Designing a minibinder against a DUF6378 domain-containing protein, one mutant at a time

The target is a DUF6378 domain-containing protein from Pasteurellaceae, and the binder is a minibinder of 67 residues.

Target sequence: MEQNNNVLIDIRNERAKTHGNFNDGAEVFEMLTAPITQALNDGQISKTQYYGLTMAMSKVTRILVGNPDESDHWIDGANYLLLGGNINEQS

Starting binder sequence: SPPAEFLEALAEAAKNAKSPTLKRALGRAAFLLYEAFPEEFSEDDDISDDTREIIREGGEDYKESRS

A model of the two together, with the target as the first chain:
């Protein structure tokens, strides 16, 4: 299965044209979170960091594929990263 | 601004990540948001120089993955 075989050149325009694009959201989400899962499995991040990073990626996905005008998505994404990054004992 | 704060948070996470694969993923996320919403990031001082470098590298990585 080929990953990244479609370019997300203009996600805003693609999103506007694709009303039932749950599959597009799932693909974006998987692309963003697969490396996070790998980092957890490799012992590079804690479960708390994994959770914060993954939740942040869900907000990135909602912005890119869903509604970018919802300010809560941007705020929530930043907050999840702060929770994960601030919990990082290595920082 | 919330968009700038999110991008800065993504870049900070990328800088702190020990995994090269995770660094690339976070950079790609920052790049995608930056490119999709240029009006949110039009001011020169909204985004730090470090963040701009992470976004630039994320964009190169994303474009390289295209076929």
């Amino acid at each position: 299965m080929e990953q990244n075989n479609n370019v997300l050149i203009d996600i805003r325009n693609e999103r506007a044209k694709t009303h039932g694009n749950f599959n597009d959201g799932a693909e974006v989400f998987e692309m963003l979170t697969a490396p996070i899962t790998q980092a957890l499995n490799d012992g590079q991040i804690s479960k708390t960091q994994y959770y914060g990073l993954t939740m942040a990626m869900s907000k990135v996905t909602r912005i890119l594929v869903g509604n970018p005008d919802e300010s809560d998505h941007w705020i929530d994404g930043a907050n999840y990263l702060l929770l994960g990054g601030n919990i990082n004992e290595q920082s | 601004s919330p968009p700038a704060e999110f991008l800065e948070a993504l870049a900070e996470a990328a800088k702190n990540a020990k995994s090269p694969t995770l660094k690339r993923a976070l950079g790609r996320a920052a790049f995608l948001l930056y490119e999709a919403f240029p009006e949110e990031f039009s001011e020169d001082d909204d985004i730090s120089d470090d963040t701009r470098e992470i976004i630039r590298e994320g964009g190169e990585d994303y474009k390289e993955s295209r076929s």

Everything below about structure and binding, including how each mutant fares, is a reasonable guess from a structure prediction model; none of it has been measured.

The first mutant carries a single change, E39D, and is compared with the starting design. The change is predicted to be neutral, so the parent stays as it was. E39 sits in a loop of the binder and has no lasting contact with the target, and D39 has none either. Both side chains are acidic and differ only slightly in length, so there is probably little here for the interface to notice.

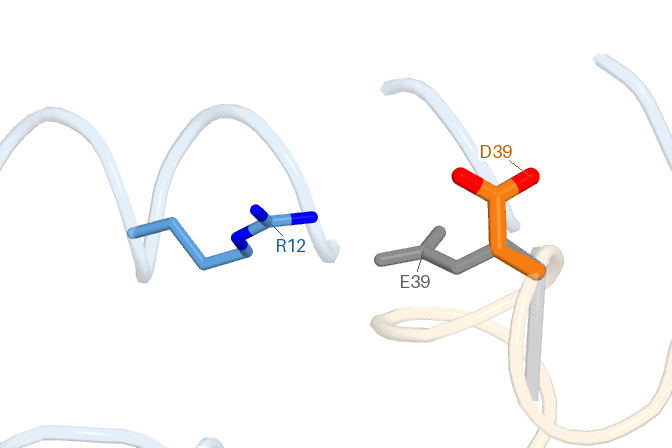
Close-up of E39D, with the old side chain in gray, the new one in orange and the target's R12 in blue. Each close-up shows one of several predicted models, with close polar atoms joined by dashes; a bond that most other predictions lack is treated as absent in the text.

The next mutant is L22E, on the binder's second helix. Predicted binding is far weaker, and the parent is kept. In the parent, L22 rests against the target's I36 and A39, two greasy residues. The model can't place the mutant with any confidence, so there are no new contacts to read. The likely reason is charge: glutamate carries a negative charge into a spot where the target offers mostly hydrophobic surface.

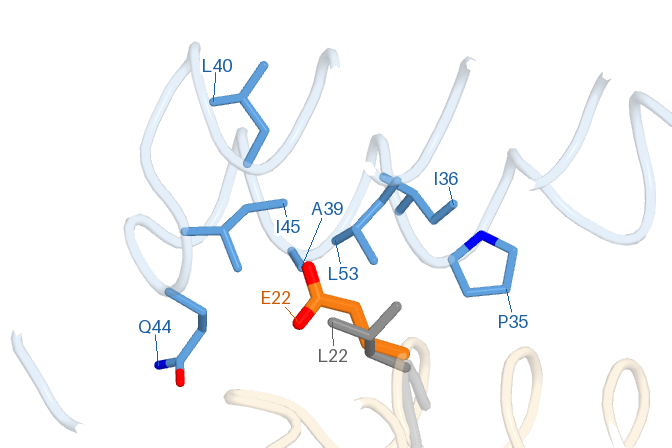
Close-up of L22E, with the mutant laid onto the parent's pose, near the target's I36, A39 and L53.

R66W changes a residue on the binder's third helix. The mutant is predicted to bind about as tightly as the parent, which is therefore retained. R66 makes only a glancing contact with the target's V7, whereas W66 lies against the target's M31. Elsewhere, the binder's L22 also reaches the target's L53, but the binder's E40 now comes close to the target's D69, and two negative charges repel. That clash may offset the new greasy contacts, though the model doesn't settle the point.

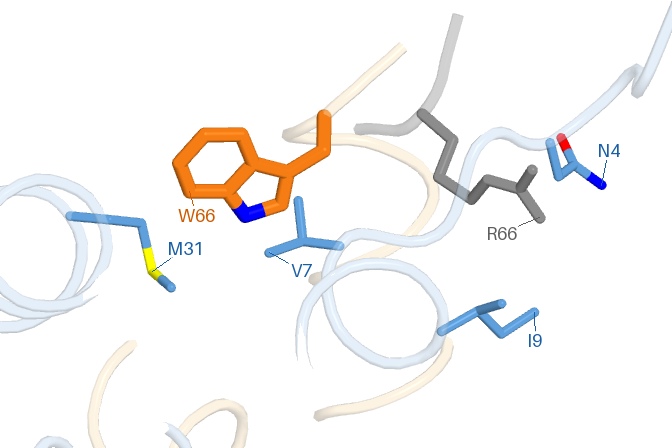
Close-up of R66W, with the target's V7 and M31 among the residues drawn.

F6I comes next, on the binder's first helix. It is predicted to be strongly deleterious, and the parent stands. F6 is the busiest side chain in the parent's interface, touching the target's V60, I63, W74, G77, A78 and L81. The mutant has no trustworthy pose. Isoleucine is also hydrophobic, so polarity can't be the problem. It lacks the aromatic ring and branches right beside the backbone, and a poor fit in this pocket is a plausible explanation.

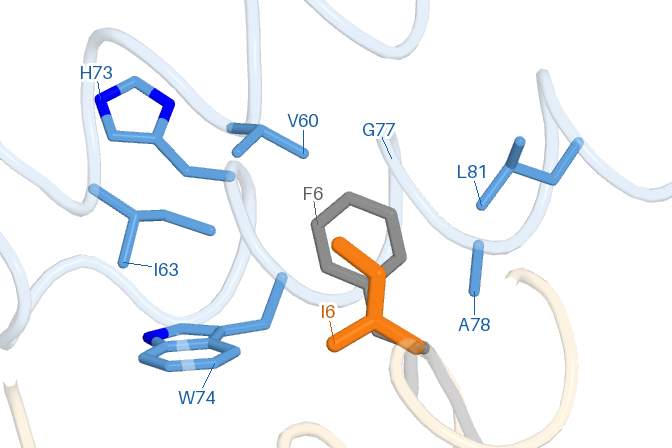
Close-up of F6I, near the target's V60, I63, W74, G77, A78 and L81.

Three changes arrive together in the next mutant: N16R, L22F and F37L. Predicted binding is far weaker than the parent's, so none is carried forward. N16, on the first helix, only grazes the target's N88. L22 sits on the target's I36 and A39, and F37, in a loop, covers the target's I63, P68 and W74. The model gives no reliable placement for the replacements. L22F adds bulk and F37L removes an aromatic ring at two spots that were in good contact, so either could hurt, but the mutant can't say which does.

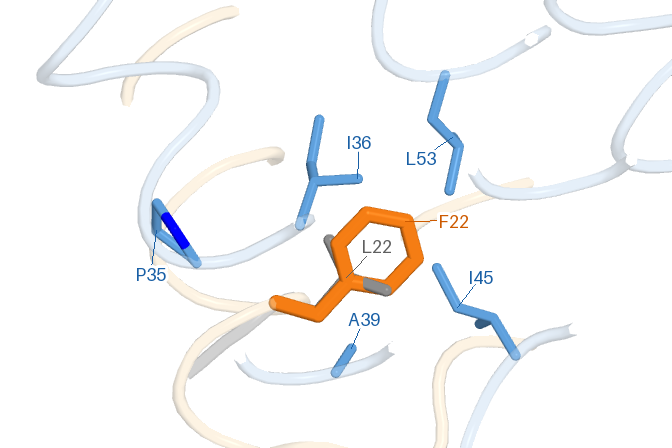
Close-up of L22F, with the mutant laid onto the parent's pose, near the target's I36, A39 and L53.

The following mutant pairs P3M with R66I. It is predicted to bind much more weakly, and the parent remains. P3, near the start of the first helix, lies against the target's W74, while R66 has only its slight contact with V7. No dependable pose emerges for the pair. R66W was neutral, which shows that the arginine itself can be spared, so suspicion leans toward P3M. That is an inference, since neither change is tested alone here.

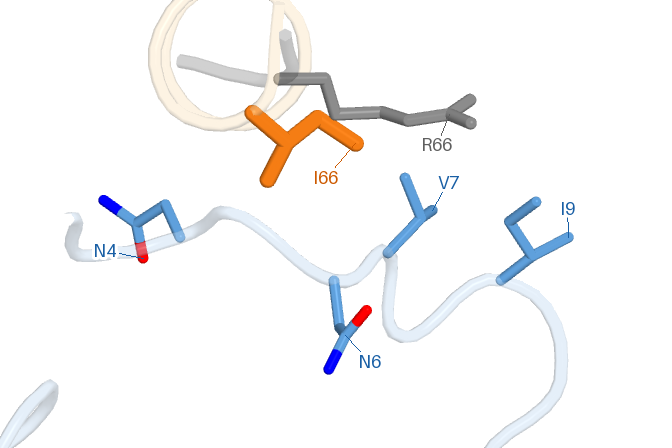
Close-up of R66I, with the mutant laid onto the parent's pose, near the target's V7 and I9.

F6R, A36S and F37E are combined in the next mutant. Predicted binding is far weaker, and the parent is unchanged. F6 and F37 both cover greasy surface around the target's I63 and W74, while A36, on the second helix, only brushes the target's L64. The mutant's contacts can't be read with confidence. Two aromatic side chains give way to charged ones, which probably suit this hydrophobic patch badly. The part played by A36S is unknown.

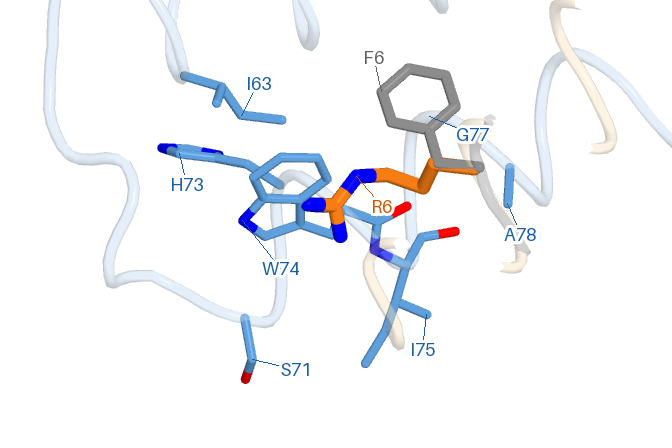
Close-up of F6R, with the mutant laid onto the parent's pose, near the target's I63, W74, G77 and A78.

The next mutant joins N16Q to A29E. The pair is predicted to be strongly deleterious, and the parent holds. N16 has its light contact with the target's N88, whereas A29, on the second helix, fits against the target's M57 and V60. Again the model finds no pose to trust. Glutamate is both larger than alanine and charged, a likely burden beside two hydrophobic residues, although the pair doesn't formally separate its effect from that of N16Q.

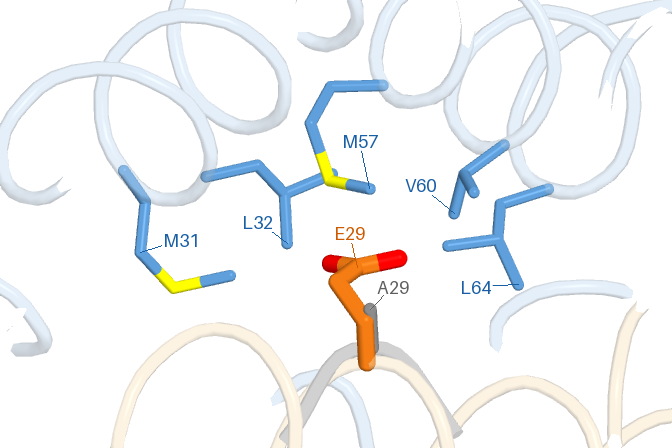
Close-up of A29E, with the mutant laid onto the parent's pose, near the target's M57 and V60.

A9K and F41N are made together. Predicted binding is far weaker, and the parent is kept. A9, on the first helix, touches the target's L81, and F41, in a loop, lies on the target's W74. Neither new side chain can be placed reliably. One change brings a positive charge to a leucine-lined surface, and the other swaps an aromatic ring for a small polar group next to a tryptophan. Both look unfavorable, and the blame can't be divided.

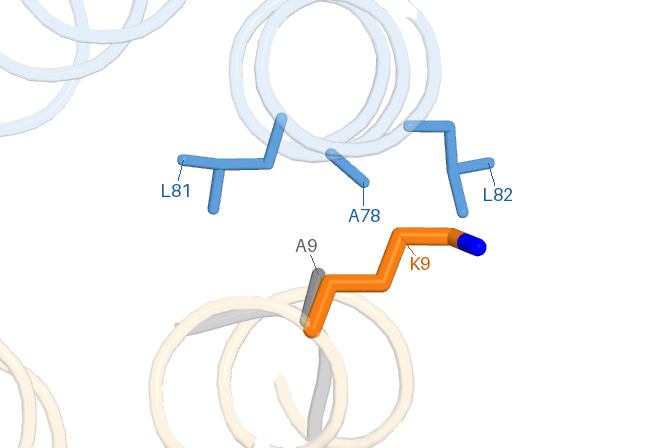
Close-up of A9K, with the mutant laid onto the parent's pose, near the target's A78, L81 and L82.

The next mutant has L32K, E39T and Y62D. It is predicted to bind far more weakly, and the parent stays in place. L32, on the second helix, sits against the target's I11 and L64. E39 and Y62, the latter on the third helix, have no lasting contact with the target. The mutant's pose is too uncertain to interpret. L32K is the natural suspect, because it replaces a greasy side chain at a greasy contact with a charged one, but the other two changes aren't cleared.

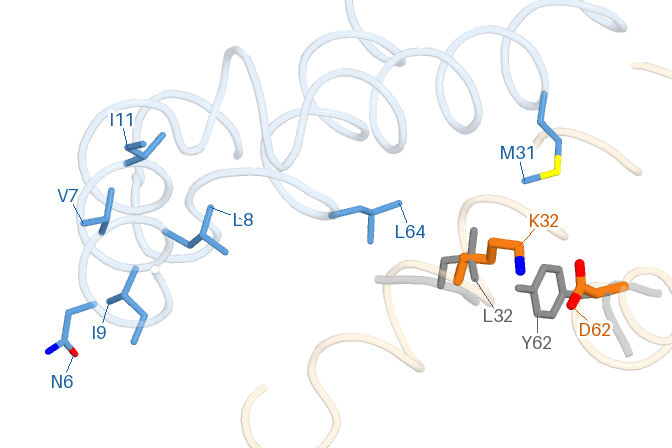
Close-up of L32K and Y62D, near the target's I11, M31 and L64.

A9L is a single change on the first helix. Predicted binding is stronger, and this mutant becomes the new parent. A9 touches only the target's L81, whereas L9 reaches A78, L81 and L82. The binder's L26 also gains a contact with the target's L53. Leucine offers more hydrophobic surface than alanine, and the target has greasy residues here to meet it, which is the probable source of the gain.

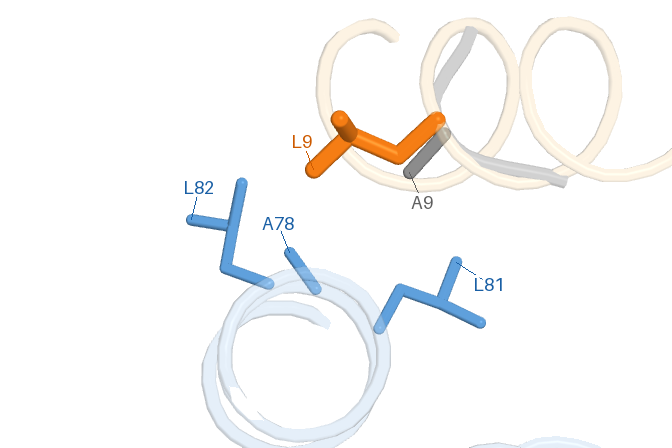
Close-up of A9L, near the target's A78, L81 and L82.

With L9 now in the parent, F6L is tried. It is predicted to be neutral, so the parent keeps F6. L6 holds on to the target's W74 and G77 but loses steady contact with V60, I63, A78 and L81. The contacts alone would suggest a loss, and they don't explain why none is predicted. Leucine is about the size of isoleucine but branches farther from the backbone, so side-chain shape may matter here more than size. The two were tested in different parents, however.

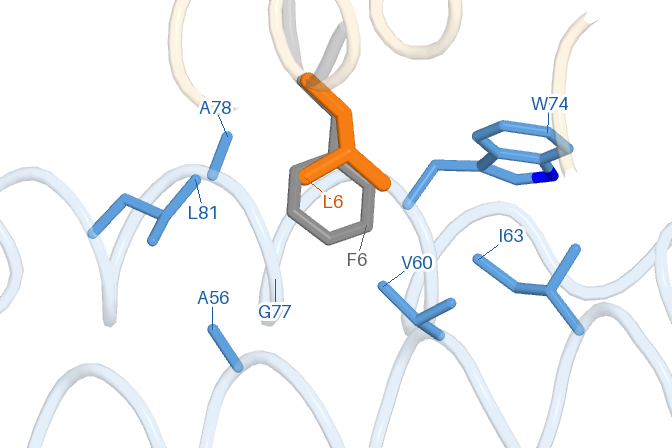
Close-up of F6L, near the target's V60, I63, W74, G77, A78 and L81.

P3W and F6A come as a pair. The mutant is predicted to bind far more weakly, and the parent is retained. P3 rests on the target's W74, and F6 fills its broad patch from V60 to L81. The model offers no convincing pose. Alanine is much too small to cover what phenylalanine covers, so F6A probably leaves a hole, while the effect of a bulky tryptophan at position 3 can't be separated from it.

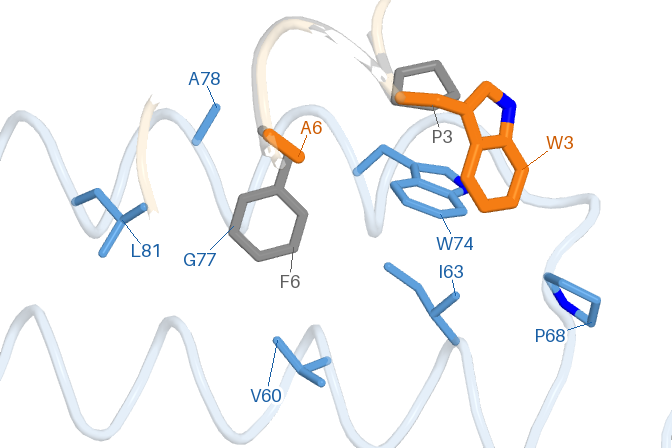
Close-up of F6A and P3W, with the mutant laid onto the parent's pose, near the target's I63, W74, G77 and L81.

A25S and E35D, both on the second helix, make up the next mutant. The pair is predicted to be beneficial, and it becomes the parent. A25 lies against the target's P35. S25 keeps that contact, and its side chain adds a hydrogen bond to the backbone of the target's L32. E35 only skims the target's R12, and D35 has no steady contact. The binder's T21 also loses its contact with P35. The new hydrogen bond is the likeliest benefit, but the changes weren't tested apart.

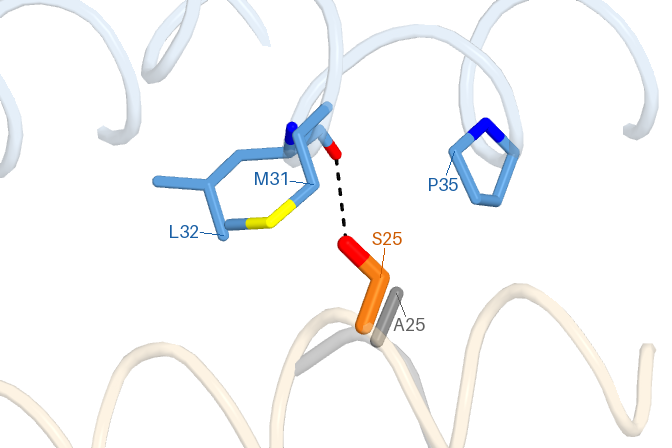
Close-up of A25S, near the target's M31, L32 and P35.

The next mutant combines L33G, Y62E and S65Y. Predicted binding is far weaker, and the parent is unchanged. L33, on the second helix, sits among the target's V60, I63, L64 and W74, while Y62 and S65, on the third helix, have no steady contact. No confident placement is available for the mutant. Glycine has no side chain to fill L33's place, and it also tends to loosen helices, so L33G is the leading suspect, though not a proven one.

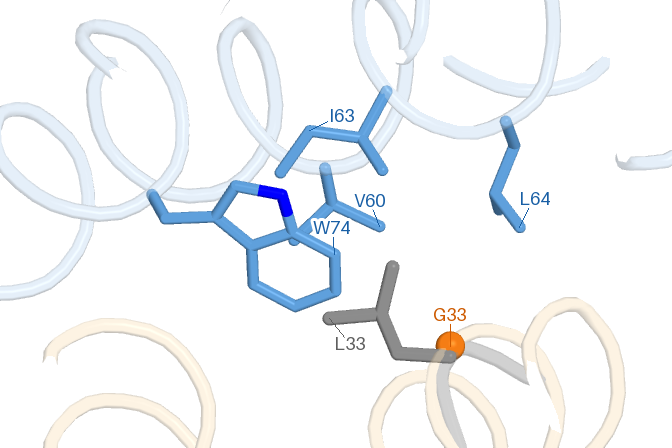
Close-up of L33G, with the mutant laid onto the parent's pose, near the target's V60, I63, L64 and W74.

N16Q, I55V and R66I are tested together. The set is predicted to be neutral, and the parent stays. N16 makes a slight contact with the target's N86, and Q16 rests on I87 instead. I55 and R66, on the third helix, have no lasting contact before or after. These are mild swaps at the edge of the interface or away from it. The result also casts light on two earlier mutants: N16Q and R66I are tolerated here, which points more firmly at their former partners, A29E and P3M.

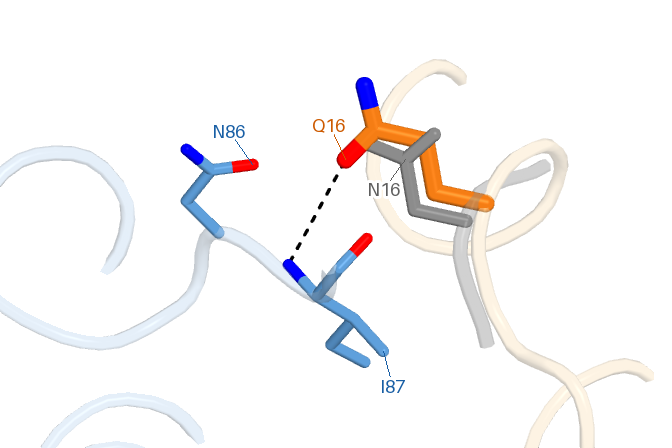
Close-up of N16Q, near the target's N86 and I87.

E5G, F6M and F31L form the next mutant. It is predicted to bind far more weakly, and the parent remains. E5, on the first helix, only grazes the target's A78. F6 has its full set of contacts, and F31, on the second helix, has no steady one. The mutant's pose can't be trusted. Methionine is greasy but not aromatic, and E5G puts a flexible glycine in the same helix, so both are possible causes and the contacts don't choose between them.

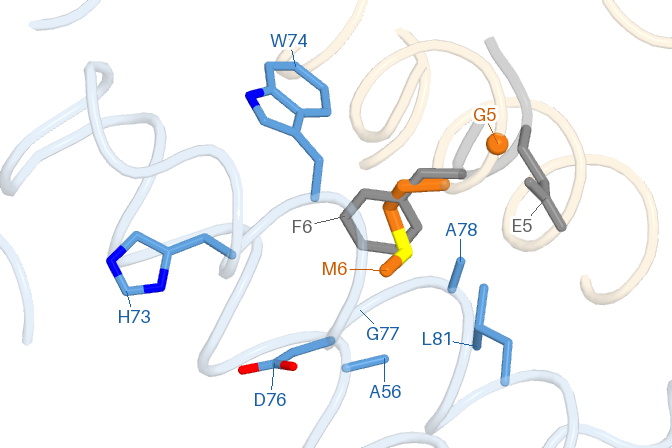
Close-up of F6M and E5G, with the mutant laid onto the parent's pose, near the target's W74, G77, A78 and L81.

A13S, A36K and E40K are made together. Predicted binding is stronger, and this mutant replaces the parent. A13, on the first helix, has faint contacts with the target's L53, G85 and I87, and S13 hydrogen-bonds to N86. A36 only brushes the target's L64, whereas K36 rests on it and its side chain hydrogen-bonds to L64's backbone. E40, in a loop, has no steady contact. K40 lies against P68 and W74, hydrogen-bonds to the backbone of P68 and forms a salt bridge with D69. Reversing the charge opposite an acidic residue is a sensible reason for a gain, but the three changes can't be credited separately.

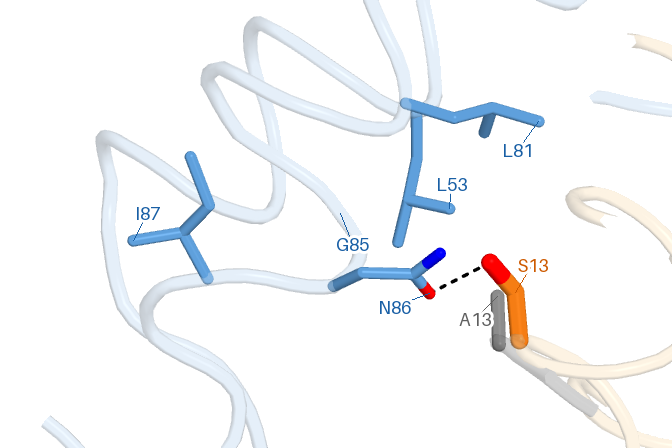
Close-up of A13S, near the target's L53, G85, N86 and I87.

That mutant is the best design overall, and it is predicted to bind far more tightly than the start. It differs by six changes: A9L, A13S, A25S, E35D, A36K and E40K.

Final binder sequence: SPPAEFLELLAESAKNAKSPTLKRSLGRAAFLLYDKFPEKFSEDDDISDDTREIIREGGEDYKESRS

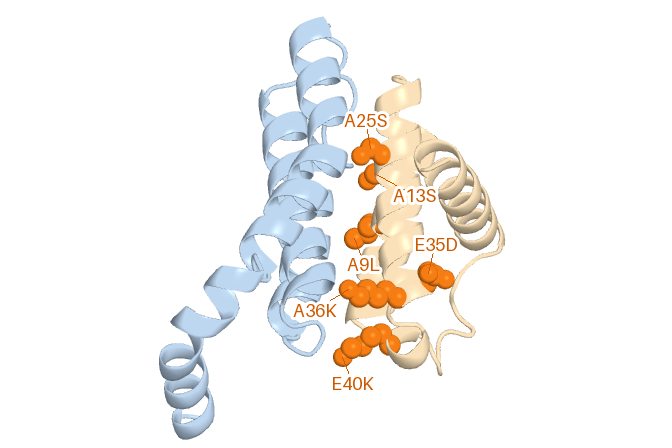
The whole final complex, with the target in pale blue, the binder in pale orange and the side chains that differ from the start shown as orange spheres.

What does this target want from a binder? The predictions favor a hydrophobic core with polar contacts around it. On the first helix, F6 covers the patch formed by the target's V60, I63, W74, G77, A78 and L81. Leucine is tolerated there and isoleucine is not, while arginine, alanine and methionine appear only in failing combinations. Position 9 favors leucine, which meets A78, L81 and L82.

On the second helix, L22, L32 and L33 supply greasy contacts, and A29 fits closely against M57 and V60. A charge at position 22 is clearly disfavored. Charges at 29 and 32, and the loss of the side chain at 33, are probably harmful too, but each was seen only alongside other changes. The same caution applies to replacing P3, F37 or F41, all of which lie near W74 in the starting design.

Around this core, the predictions favor small or long polar side chains that find a partner: serine at 25 for the backbone of L32, serine at 13 for N86, and lysines at 36 and 40 for the backbones of L64 and P68, with K40 also pairing with the acidic D69. These gains came in groups, so their individual shares remain open. Positions 39 and 66 accept the mild swaps E39D and R66W with little predicted effect, which makes them poor places to look for large gains. The main things to avoid are charge in the greasy core and negative charge near D69.